# Designing a minibinder for RNA polymerase sigma-70 factor

The target is an RNA polymerase sigma-70 factor from Bacteroidota, possibly just one domain of it.

Target sequence: MEQPEKNIDKQLVSLLKQGNHLAFQQIYERHWEQLYQSVHNVLHDQALTEDVLHEVFTDLWWRRENWEIRNLKQYLARAVRNGALLKLRNNRWVSISPQFLTGLSTEPEVELDLDHRELSTVIETAINDLPERCRIIFQMSRFEHYSIPEIAQHFNISHRTVENQLHRALKYLKTILGAVIFQFILPL

Starting binder sequence: MSFDDFEAYFDDDPELSRLVLRMLLYFVRYLLVDVDGSGEARRRARYYLEQADRVAAEIDRIRAAR

Structure prediction before any mutation:
């Protein structure tokens, strides 16, 4: 038996698809505060947070006929996380804090309606987007567990060159995968 | 462990799916540990990889019991 809140959301989504403005308002009122807190905890900026929420709700309304929403709460949470991640990427100097990443190691996994295959694809794609030399060196280090001297000997290059390639790979991957980790740590 | 090894753990069962996700998140934390050479960084890398392996072993135990 489904929980009462999920039944209400299913009714609201059906009415929303019919163009019902009251249903849209009720969705907004039911979800705004929790979503706002989730985004603000990452962006720490009221104006950016409001921009993210406004964009998500505006998109929900205008594309209502094209959506296939099984779980409205999960849909909205993912949408605002994606919006927040775009704001972070547009400000490349604003990185996810090390404390935030460290916190992920001590928490129970969040129960999400996300497919682990989707996460796996994002990880693989991010690694494959690295320039070839960076990618091979990164894979030797993290997947094959070669040391920096061993990698340097393999390519007949300096230890410093290997370190520089690893740092470049990490900088890129932290931007992409850090954003993905953020999506999985927000409470739903 | 290689990335192909993770595909062997994929499962549509809700309990196993949660564990696979947990395993992948520990592995992502491992992938992102800095290369500053510090003992702390090495301990974190070892810890994250060990946790991913522990979750993989739990998946195996659940599958063997079923």
């Amino acid at each position: 038996m489904e929980q009462p809140e999920k039944n209400i959301d299913k009714q609201l989504v059906s009415l929303l698809k019919q163009g019902n403005h009251l249903a849209f308002q009720q969705i907004y009122e039911r979800h705004w505060e929790q979503l706002y807190q989730s985004v603000h905890n990452v962006l720490h900026d009221q104006a950016l947070t409001e921009d993210v929420l406004h964009e998500v709700f505006t998109d929900l309304w205008w594309r209502r006929e094209n959506w296939e929403i099984r779980n409205l709460k999960q849909y909205l949470a993912r949408a605002v996380r994606n919006g927040a991640l775009l704001k972070l990427r547009n400000n490349r100097w604003v990185s996810i804090s090390p404390q935030f990443l460290t916190g992920l190691s001590t928490e129970p996994e969040v129960e999400l309606d996300l497919d682990h295959r989707e996460l796996s694809t994002v990880i693989e794609t991010a690694i494959n987007d690295l320039p070839e030399r960076c990618r091979i060196i990164f894979q030797m280090s993290r997947f094959e567990h070669y040391s920096i001297p061993e990698i340097a000997q393999h390519f007949n290059i300096s230890h410093r060159t290997v370190e520089n390639q690893l740092h470049r790979a990490l900088k890129y991957l932290k931007t992409i995968l850090g954003a993905v980790i953020f999506q999985f740590i927000l409470p739903l | 462990m290689s990335f192909d090894d993770f595909e062997a753990y994929f499962d549509d069962d809700p309990e196993l799916s949660r564990l696979v996700l947990r395993m992948l998140l520990y592995f992502v934390r491992y992938l992102l540990v800095d290369v500053d050479g510090s003992g702390e960084a090495r301990r974190r890398a070892r810890y994250y990889l060990e946790q991913a392996d522990r979750v993989a072993a739990e998946i195996d135990r659940i599958r063997a019991a079923r």

Every structure and every change in binding described here is computed rather than measured.

## Val20→Thr

How should we rate Val20→Thr, in the binder's second helix: positive, negative or null for affinity?

Prediction: Positive, most likely. This variant becomes the baseline.

Threonine is shaped much like valine, with a hydroxyl in place of one methyl, and both rest against the target's His116. The differences lie elsewhere. The pose shifts, binder Leu24 and Leu25 reach target Ser120 and Ile185, and binder Tyr26 forms a hydrogen bond to target Glu55, while binder Ser17 loses its bond to His116. The benefit may come from this resettling, since position 20 keeps the same partner.

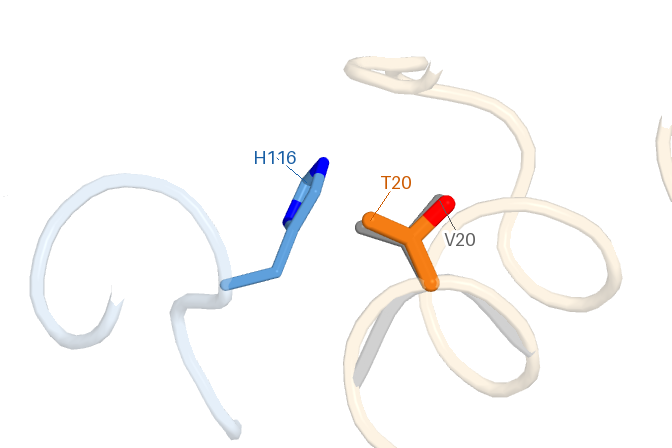
Val20→Thr beside target His116, with the old binder laid onto the new pose; in close-ups the old side chain is gray, the new one orange and the target's residues blue. The close-ups each come from a single predicted structure, whose polar contacts are dashed; only those that persist from model to model count as bonds in the text.

## Leu25→Trp

If we introduce Leu25→Trp into the binder, does binding go down?

Prediction: Yes, it drops sharply, and the baseline stays as it is.

Leu25, in the second helix, sits against the target's Leu119 and Ile185. With tryptophan there, the model cannot settle on a reliable arrangement of the two proteins. Both side chains are hydrophobic, so the likely problem is fitting a broad, rigid double ring into a space suited to leucine.

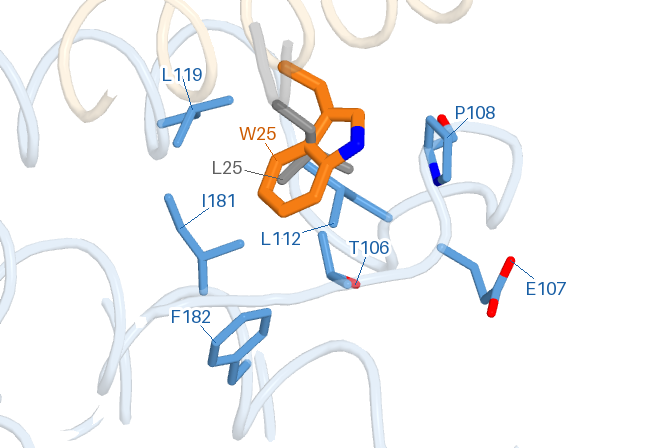
Leu25→Trp, shown with target residues including Pro108, Leu112, Leu119 and Ile181.

## Phe6→Met

Is Phe6→Met, in the first helix, bad news for the binder?

Prediction: No, it is neither good nor bad, and it is not carried forward.

Phe6 only grazes the target's Ser120, and methionine makes no consistent contact. Elsewhere, binder Leu25 picks up target Ile181 while binder Leu24 lets go of Ser120. Position 6 seems too peripheral for this exchange of hydrophobic side chains to matter.

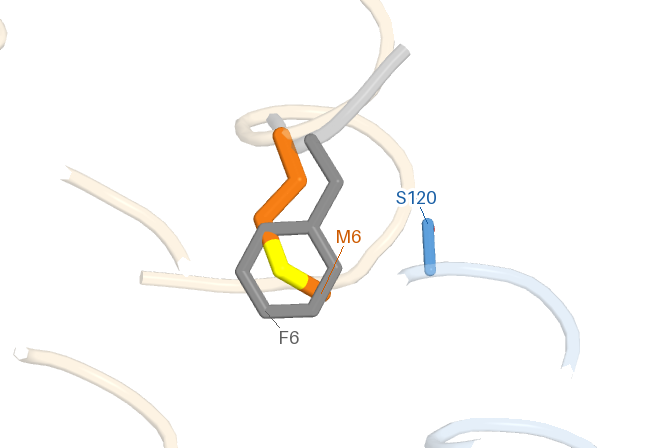
Phe6→Met near target Ser120.

## Arg29→Phe

Would you call Arg29→Phe, in the binder's second helix, positive, negative or null for affinity?

Prediction: Positive, most likely. It joins Thr20 in the baseline.

Arg29 forms a salt bridge with the target's Asp51 and leans on its His54. Phenylalanine gives those up and settles among target Ile96, Leu101 and Ile181. The pose shifts, bringing binder Leu21 onto target Phe184, binder Tyr26 onto target Leu101 and binder Tyr47 onto target Pro98. Some contacts disappear, including binder Leu25's with target Ile185 and a hydrogen bond from Tyr26 to target Asp51. Covering a hydrophobic patch appears to be worth more here than the salt bridge, which has to compete with water.

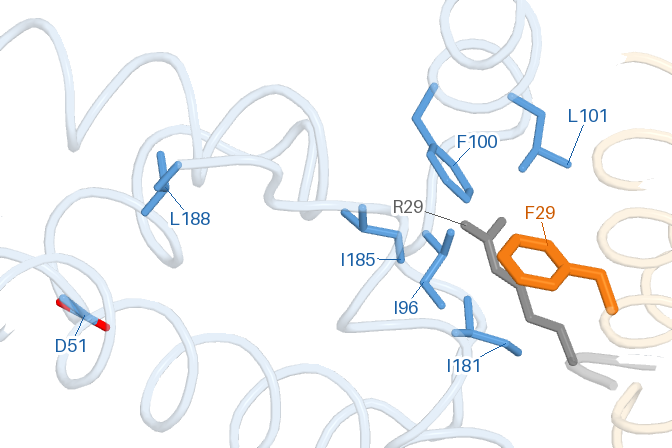
Arg29→Phe, shown with target residues including Asp51, Ile96, Leu101 and Ile181.

## Leu24→Phe

Suppose we put Leu24→Phe into the binder. Does binding go down?

Prediction: Yes, it drops steeply. The baseline keeps its leucine.

From the second helix, Leu24 nestles against the target's His116, Leu119 and Ser120. The phenylalanine variant has no dependable docked structure. These target residues lie on a helix, and an aromatic ring may be too bulky to let the two helices approach closely.

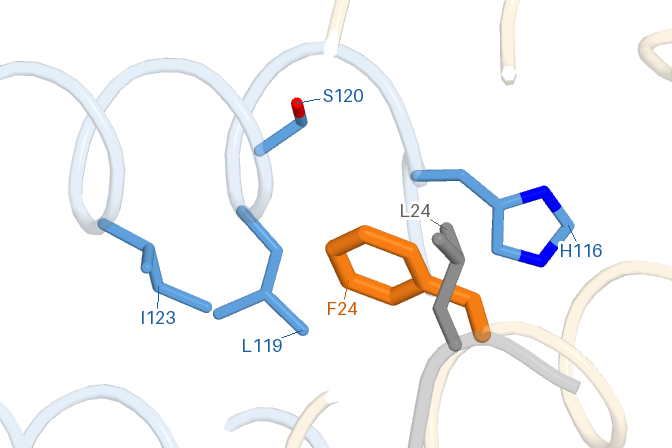
Leu24→Phe with target His116, Leu119, Ser120 and Ile123.

## Leu24→Ile

And is Leu24→Ile bad news for binding?

Prediction: No, it makes little difference either way, so Leu24 stays.

Isoleucine retains the contacts with target His116 and Leu119, though not the one with Ser120. It has leucine's volume but branches closer to the backbone. Taken with the phenylalanine result, this suggests that the position tolerates a change of shape better than an increase in size.

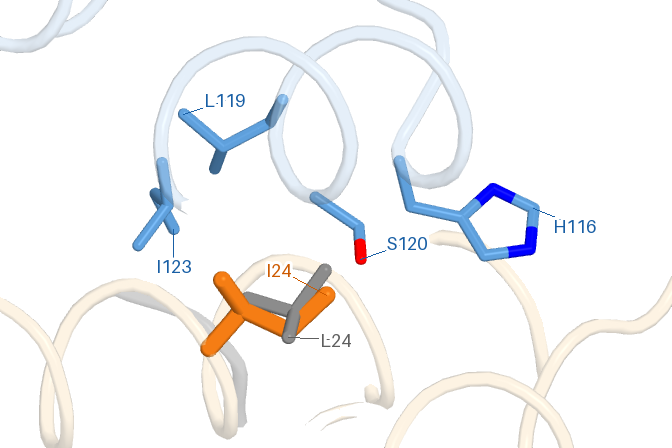
Leu24→Ile with target His116, Leu119, Ser120 and Ile123.

## Tyr48→Lys

How does Tyr48→Lys, in the binder's third helix, rate for affinity: positive, negative or null?

Prediction: Strongly negative, most likely. The baseline is unchanged.

Tyr48 just brushes the target's Ile96, yet with lysine the model finds no convincing pose. So light a contact does not explain so large a loss. The ring might support the binder's own fold, or a charge might be unwelcome near this hydrophobic part of the target.

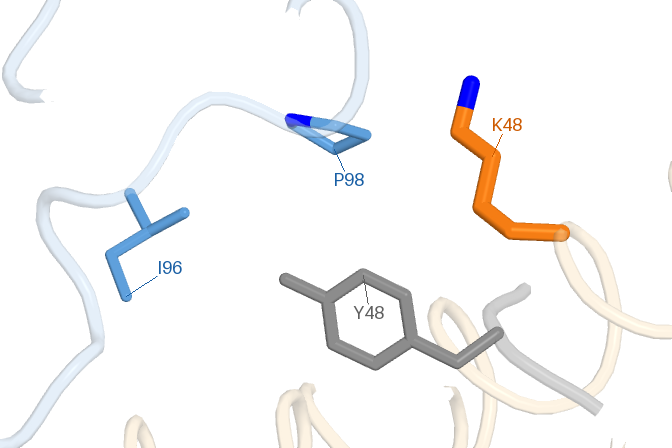
Tyr48→Lys near target Ile96 and Pro98, with the variant laid onto the earlier design's pose.

## Leu32→Lys

If we make Leu32→Lys in the binder, does binding fall?

Prediction: Yes, it falls a long way, and the replacement is discarded.

Leu32, at the end of the second helix, packs against the target's Leu173, Lys174 and Leu177. The lysine variant cannot be placed on the target with confidence. It would put a positive charge between leucines and beside another lysine, so both the cost of burying a charge and repulsion are plausible causes.

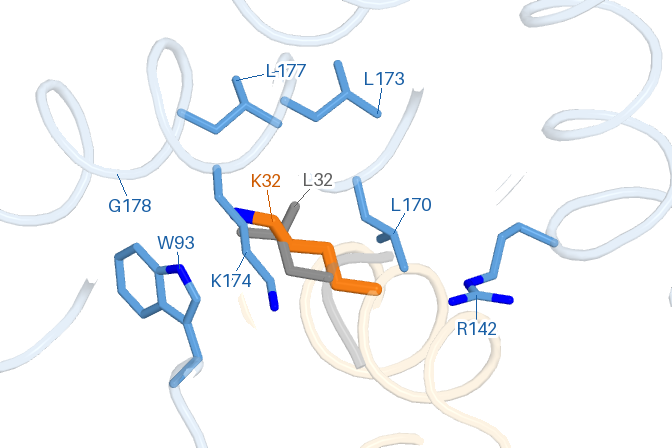
Leu32→Lys with target residues including Leu173, Lys174 and Leu177, the variant laid onto the earlier design's pose.

## Arg18→His

May we ask whether Arg18→His is bad news for the binder?

Prediction: Yes, it is very bad news. Arg18 remains in the baseline.

Arg18, early in the second helix, lies against the target's Ser105. Histidine, which is shorter and usually uncharged, leaves the binding mode uncertain. Arginine's reach or its stronger preference for helices may matter, but this modest contact does little to account for the result.

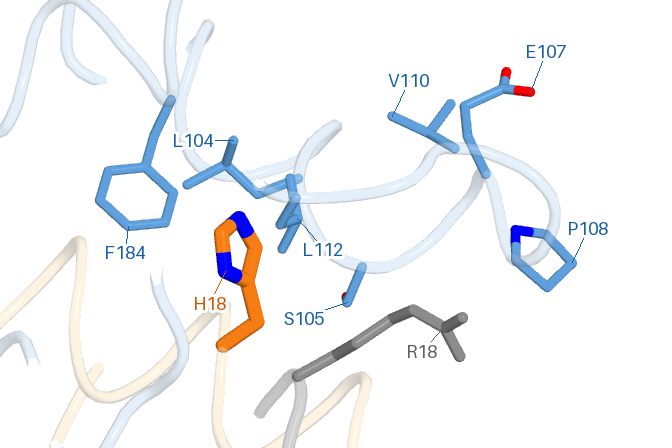
Arg18→His with target residues including Ser105, Glu107 and Pro108, the variant laid onto the earlier design's pose.

## Phe10→Asn

Positive, negative or null: what does the binder's Phe10→Asn do for affinity?

Prediction: Negative, most likely, so it is not kept.

Phe10, in the loop between the first two helices, spreads across the target's His116, Arg117 and Ser120. Asparagine trades that packing for a hydrogen bond to Arg117. Binder Asp11 also loses its backbone hydrogen bond to His116, and binder Leu21 comes away from target Leu119. Although Phe10's partners are polar, they seem better served by a broad ring, which may also hold the loop in place.

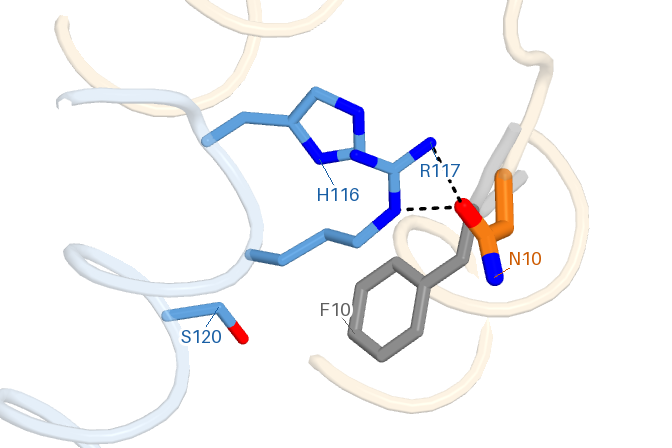
Phe10→Asn with target His116, Arg117 and Ser120.

## Leu31→His

If we introduce Leu31→His into the binder, does binding weaken?

Prediction: Yes, severely. We stay with the baseline.

Near the end of the second helix, Leu31 tucks against the target's Phe138, Arg142 and Phe143, and makes a backbone hydrogen bond with Arg142. The histidine variant yields no trustworthy pose. Its polar nitrogens need hydrogen bond partners, which a site lined with phenylalanines is unlikely to supply.

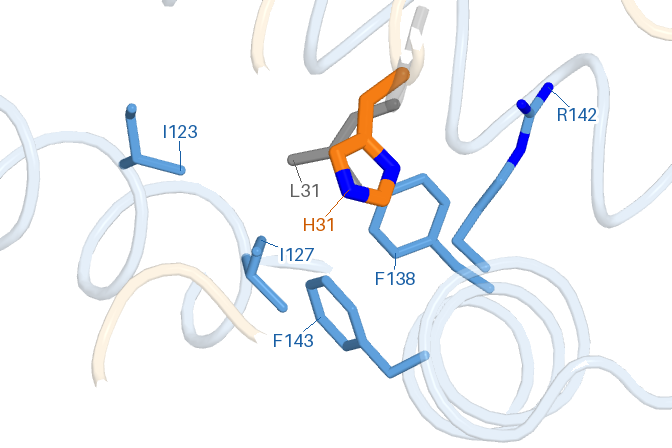
Leu31→His with target Ile123, Ile127, Phe138, Arg142 and Phe143.

## Leu31→Gln

What about Leu31→Gln: is that bad news for binding?

Prediction: Yes, very bad news, and Leu31 is retained.

The same contacts with target Phe138, Arg142 and Phe143 are at stake, and again no clear pose emerges. Glutamine is flexible and has no ring, so histidine's shape is unlikely to be the whole story. What the two share is polarity, which points to a site that wants a hydrophobic side chain.

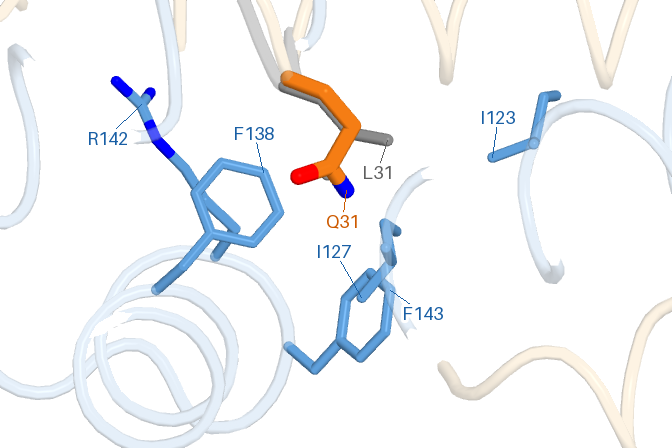
Leu31→Gln with target Ile123, Ile127, Phe138, Arg142 and Phe143.

## Phe3→Met

How would you rate Phe3→Met, in the binder's first helix: positive, negative or null for affinity?

Prediction: Positive, most likely. Met3 joins Thr20 and Phe29 in the baseline.

Phe3 touches the target's Ile123, Glu124, Ile127 and Phe143. Methionine exchanges Ile127 for Ser120 and keeps the rest. Its flexible, hydrophobic chain may follow this surface more comfortably than a rigid ring, though the contacts alone do not show why it is preferred. The gain comes even though binder Asp4 now sits near the similarly charged Glu124.

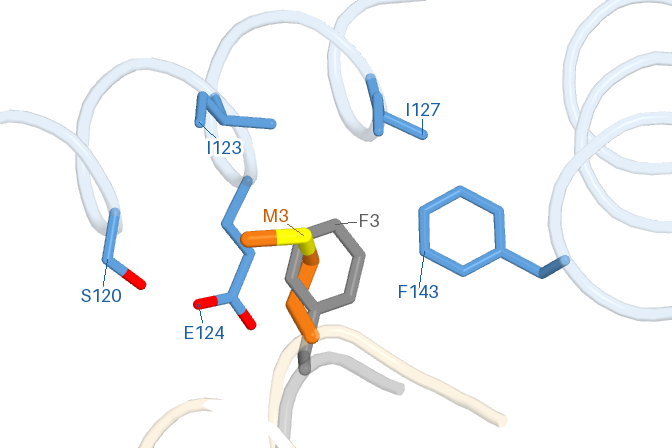
Phe3→Met with target Ser120, Ile123, Glu124, Ile127 and Phe143.

## Phe27→Tyr

If we bring Phe27→Tyr into the binder's second helix, does binding go down?

Prediction: Yes, it drops substantially. The baseline keeps Phe27.

Both rings pack against the target's Phe143, and they differ only by a hydroxyl. With tyrosine, binder Met3 loses touch with target Ser120, and binder Asp4 moves away from target Glu124. These small changes hardly explain the size of the loss. The hydroxyl may lack a partner, or may nudge the binder's first helix.

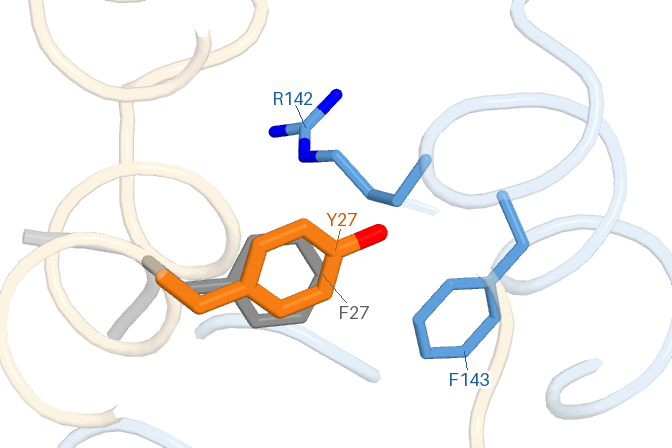
Phe27→Tyr beside target Arg142 and Phe143.

## Asp11→Thr

Does Asp11→Thr, in the binder's first loop, spell bad news for binding?

Prediction: No, it is about neutral, and the baseline stands.

Asp11 makes a backbone hydrogen bond with the target's His116. Threonine keeps it and adds one with Arg117, while binder Glu7 comes close to target Glu124, another negative charge. These effects may cancel, or both may be small. Either way, aspartate's charge looks dispensable.

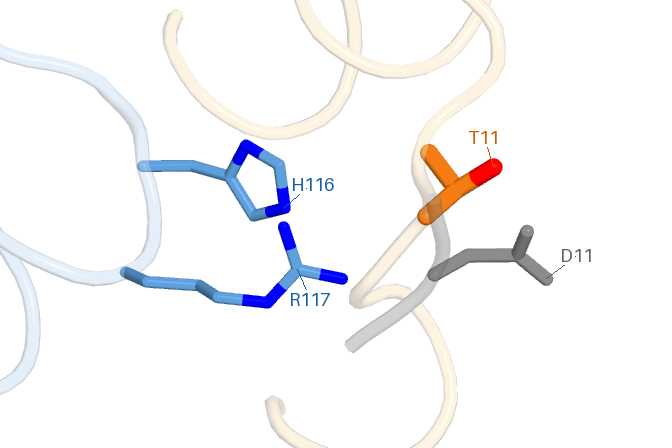
Asp11→Thr with target His116 and Arg117.

## Leu21→Arg

Is Leu21→Arg, in the binder's second helix, positive, negative or null for affinity?

Prediction: Negative, most likely. It is left out of the baseline.

Leu21 sits against the target's His116, Leu119 and Phe184. Arginine loses Leu119, but reaches target Asp115 and forms a hydrogen bond to the backbone of target Leu114. The pose shifts, and binder Ser17, Leu24 and Leu25 find new contacts. However, binder Phe29 leaves target Ile96 and Leu101, and binder Arg18 leaves target Pro108, which it touches in the current baseline. The new interactions apparently cannot repay the lost hydrophobic packing.

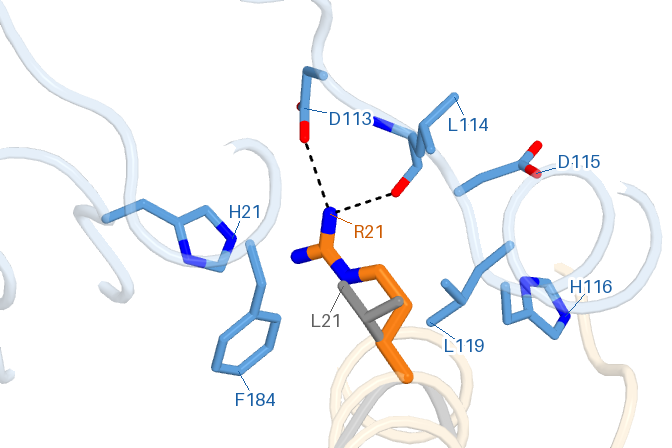
Leu21→Arg with target residues including Leu114, Asp115, His116, Leu119 and Phe184, the old binder laid onto the new pose.

## Asp11→Phe

If we introduce Asp11→Phe into the binder, does binding drop?

Prediction: Yes, it drops, so Asp11 stays.

The backbone hydrogen bond with target His116 survives, but the ring finds nothing to pack against, and binder Arg18 loses contact with target Pro108. Since threonine is tolerated, the missing charge is an unlikely culprit. This loop position may simply suit a small polar side chain better than a large hydrophobic one.

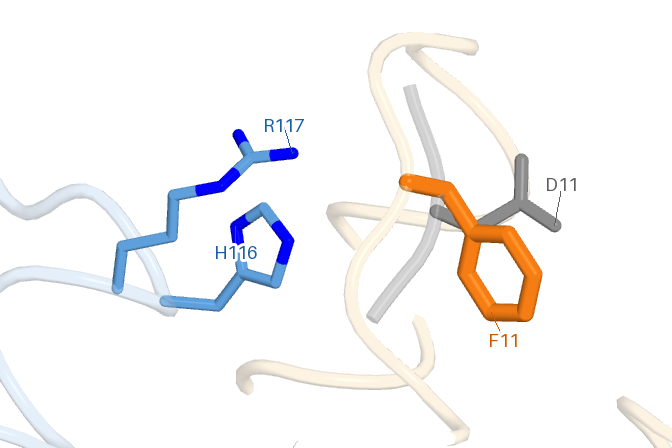
Asp11→Phe with target His116 and Arg117.

## The resulting design

The best design overall carries Phe3→Met/Val20→Thr/Arg29→Phe. It is predicted to bind far better than the starting binder, with a confidently modelled interface.

Final sequence: MSMDDFEAYFDDDPELSRLTLRMLLYFVFYLLVDVDGSGEARRRARYYLEQADRVAAEIDRIRAAR

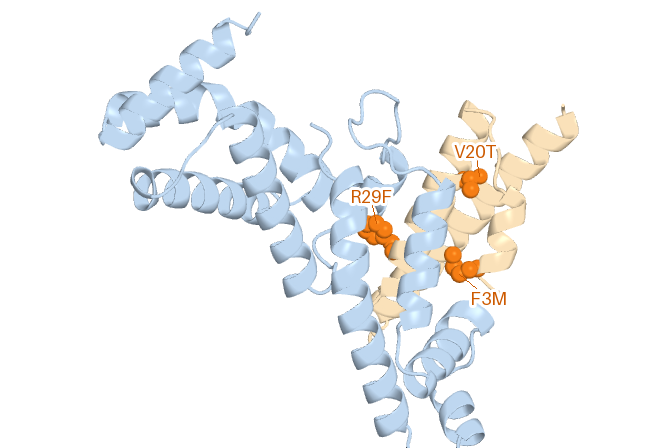
The whole final complex, with the target in pale blue, the binder in pale orange and the side chains that differ from the start as orange spheres.

## What this target wants

The predictions favor a closely fitted hydrophobic face along the binder's second helix. Leu21, Leu24 and Leu25 gather around target Leu119, with isoleucine an acceptable alternative at 24. Phe29 covers target Ile96, Leu101 and Ile181, Phe27 and Leu31 meet target Phe143, and Leu32 lies against target Leu173 and Leu177.

Around this core, they favor flexible methionine at binder position 3, an aromatic ring at 10, a small polar residue at 11 and threonine at 20. Arg18 and Tyr48 are worth keeping, for reasons that remain unclear. The modelled salt bridges from binder Asp12 to target Arg117 and binder Asp34 to target Lys174 are present in both the starting and final designs, but no variant tests them.

The things to avoid, according to the predictions, are bulky rings at binder positions 11, 24 and 25, polar or charged side chains at 10, 21, 31 and 32, and even an added hydroxyl at 27. In these variants, a new hydrogen bond does not make up for lost hydrophobic packing.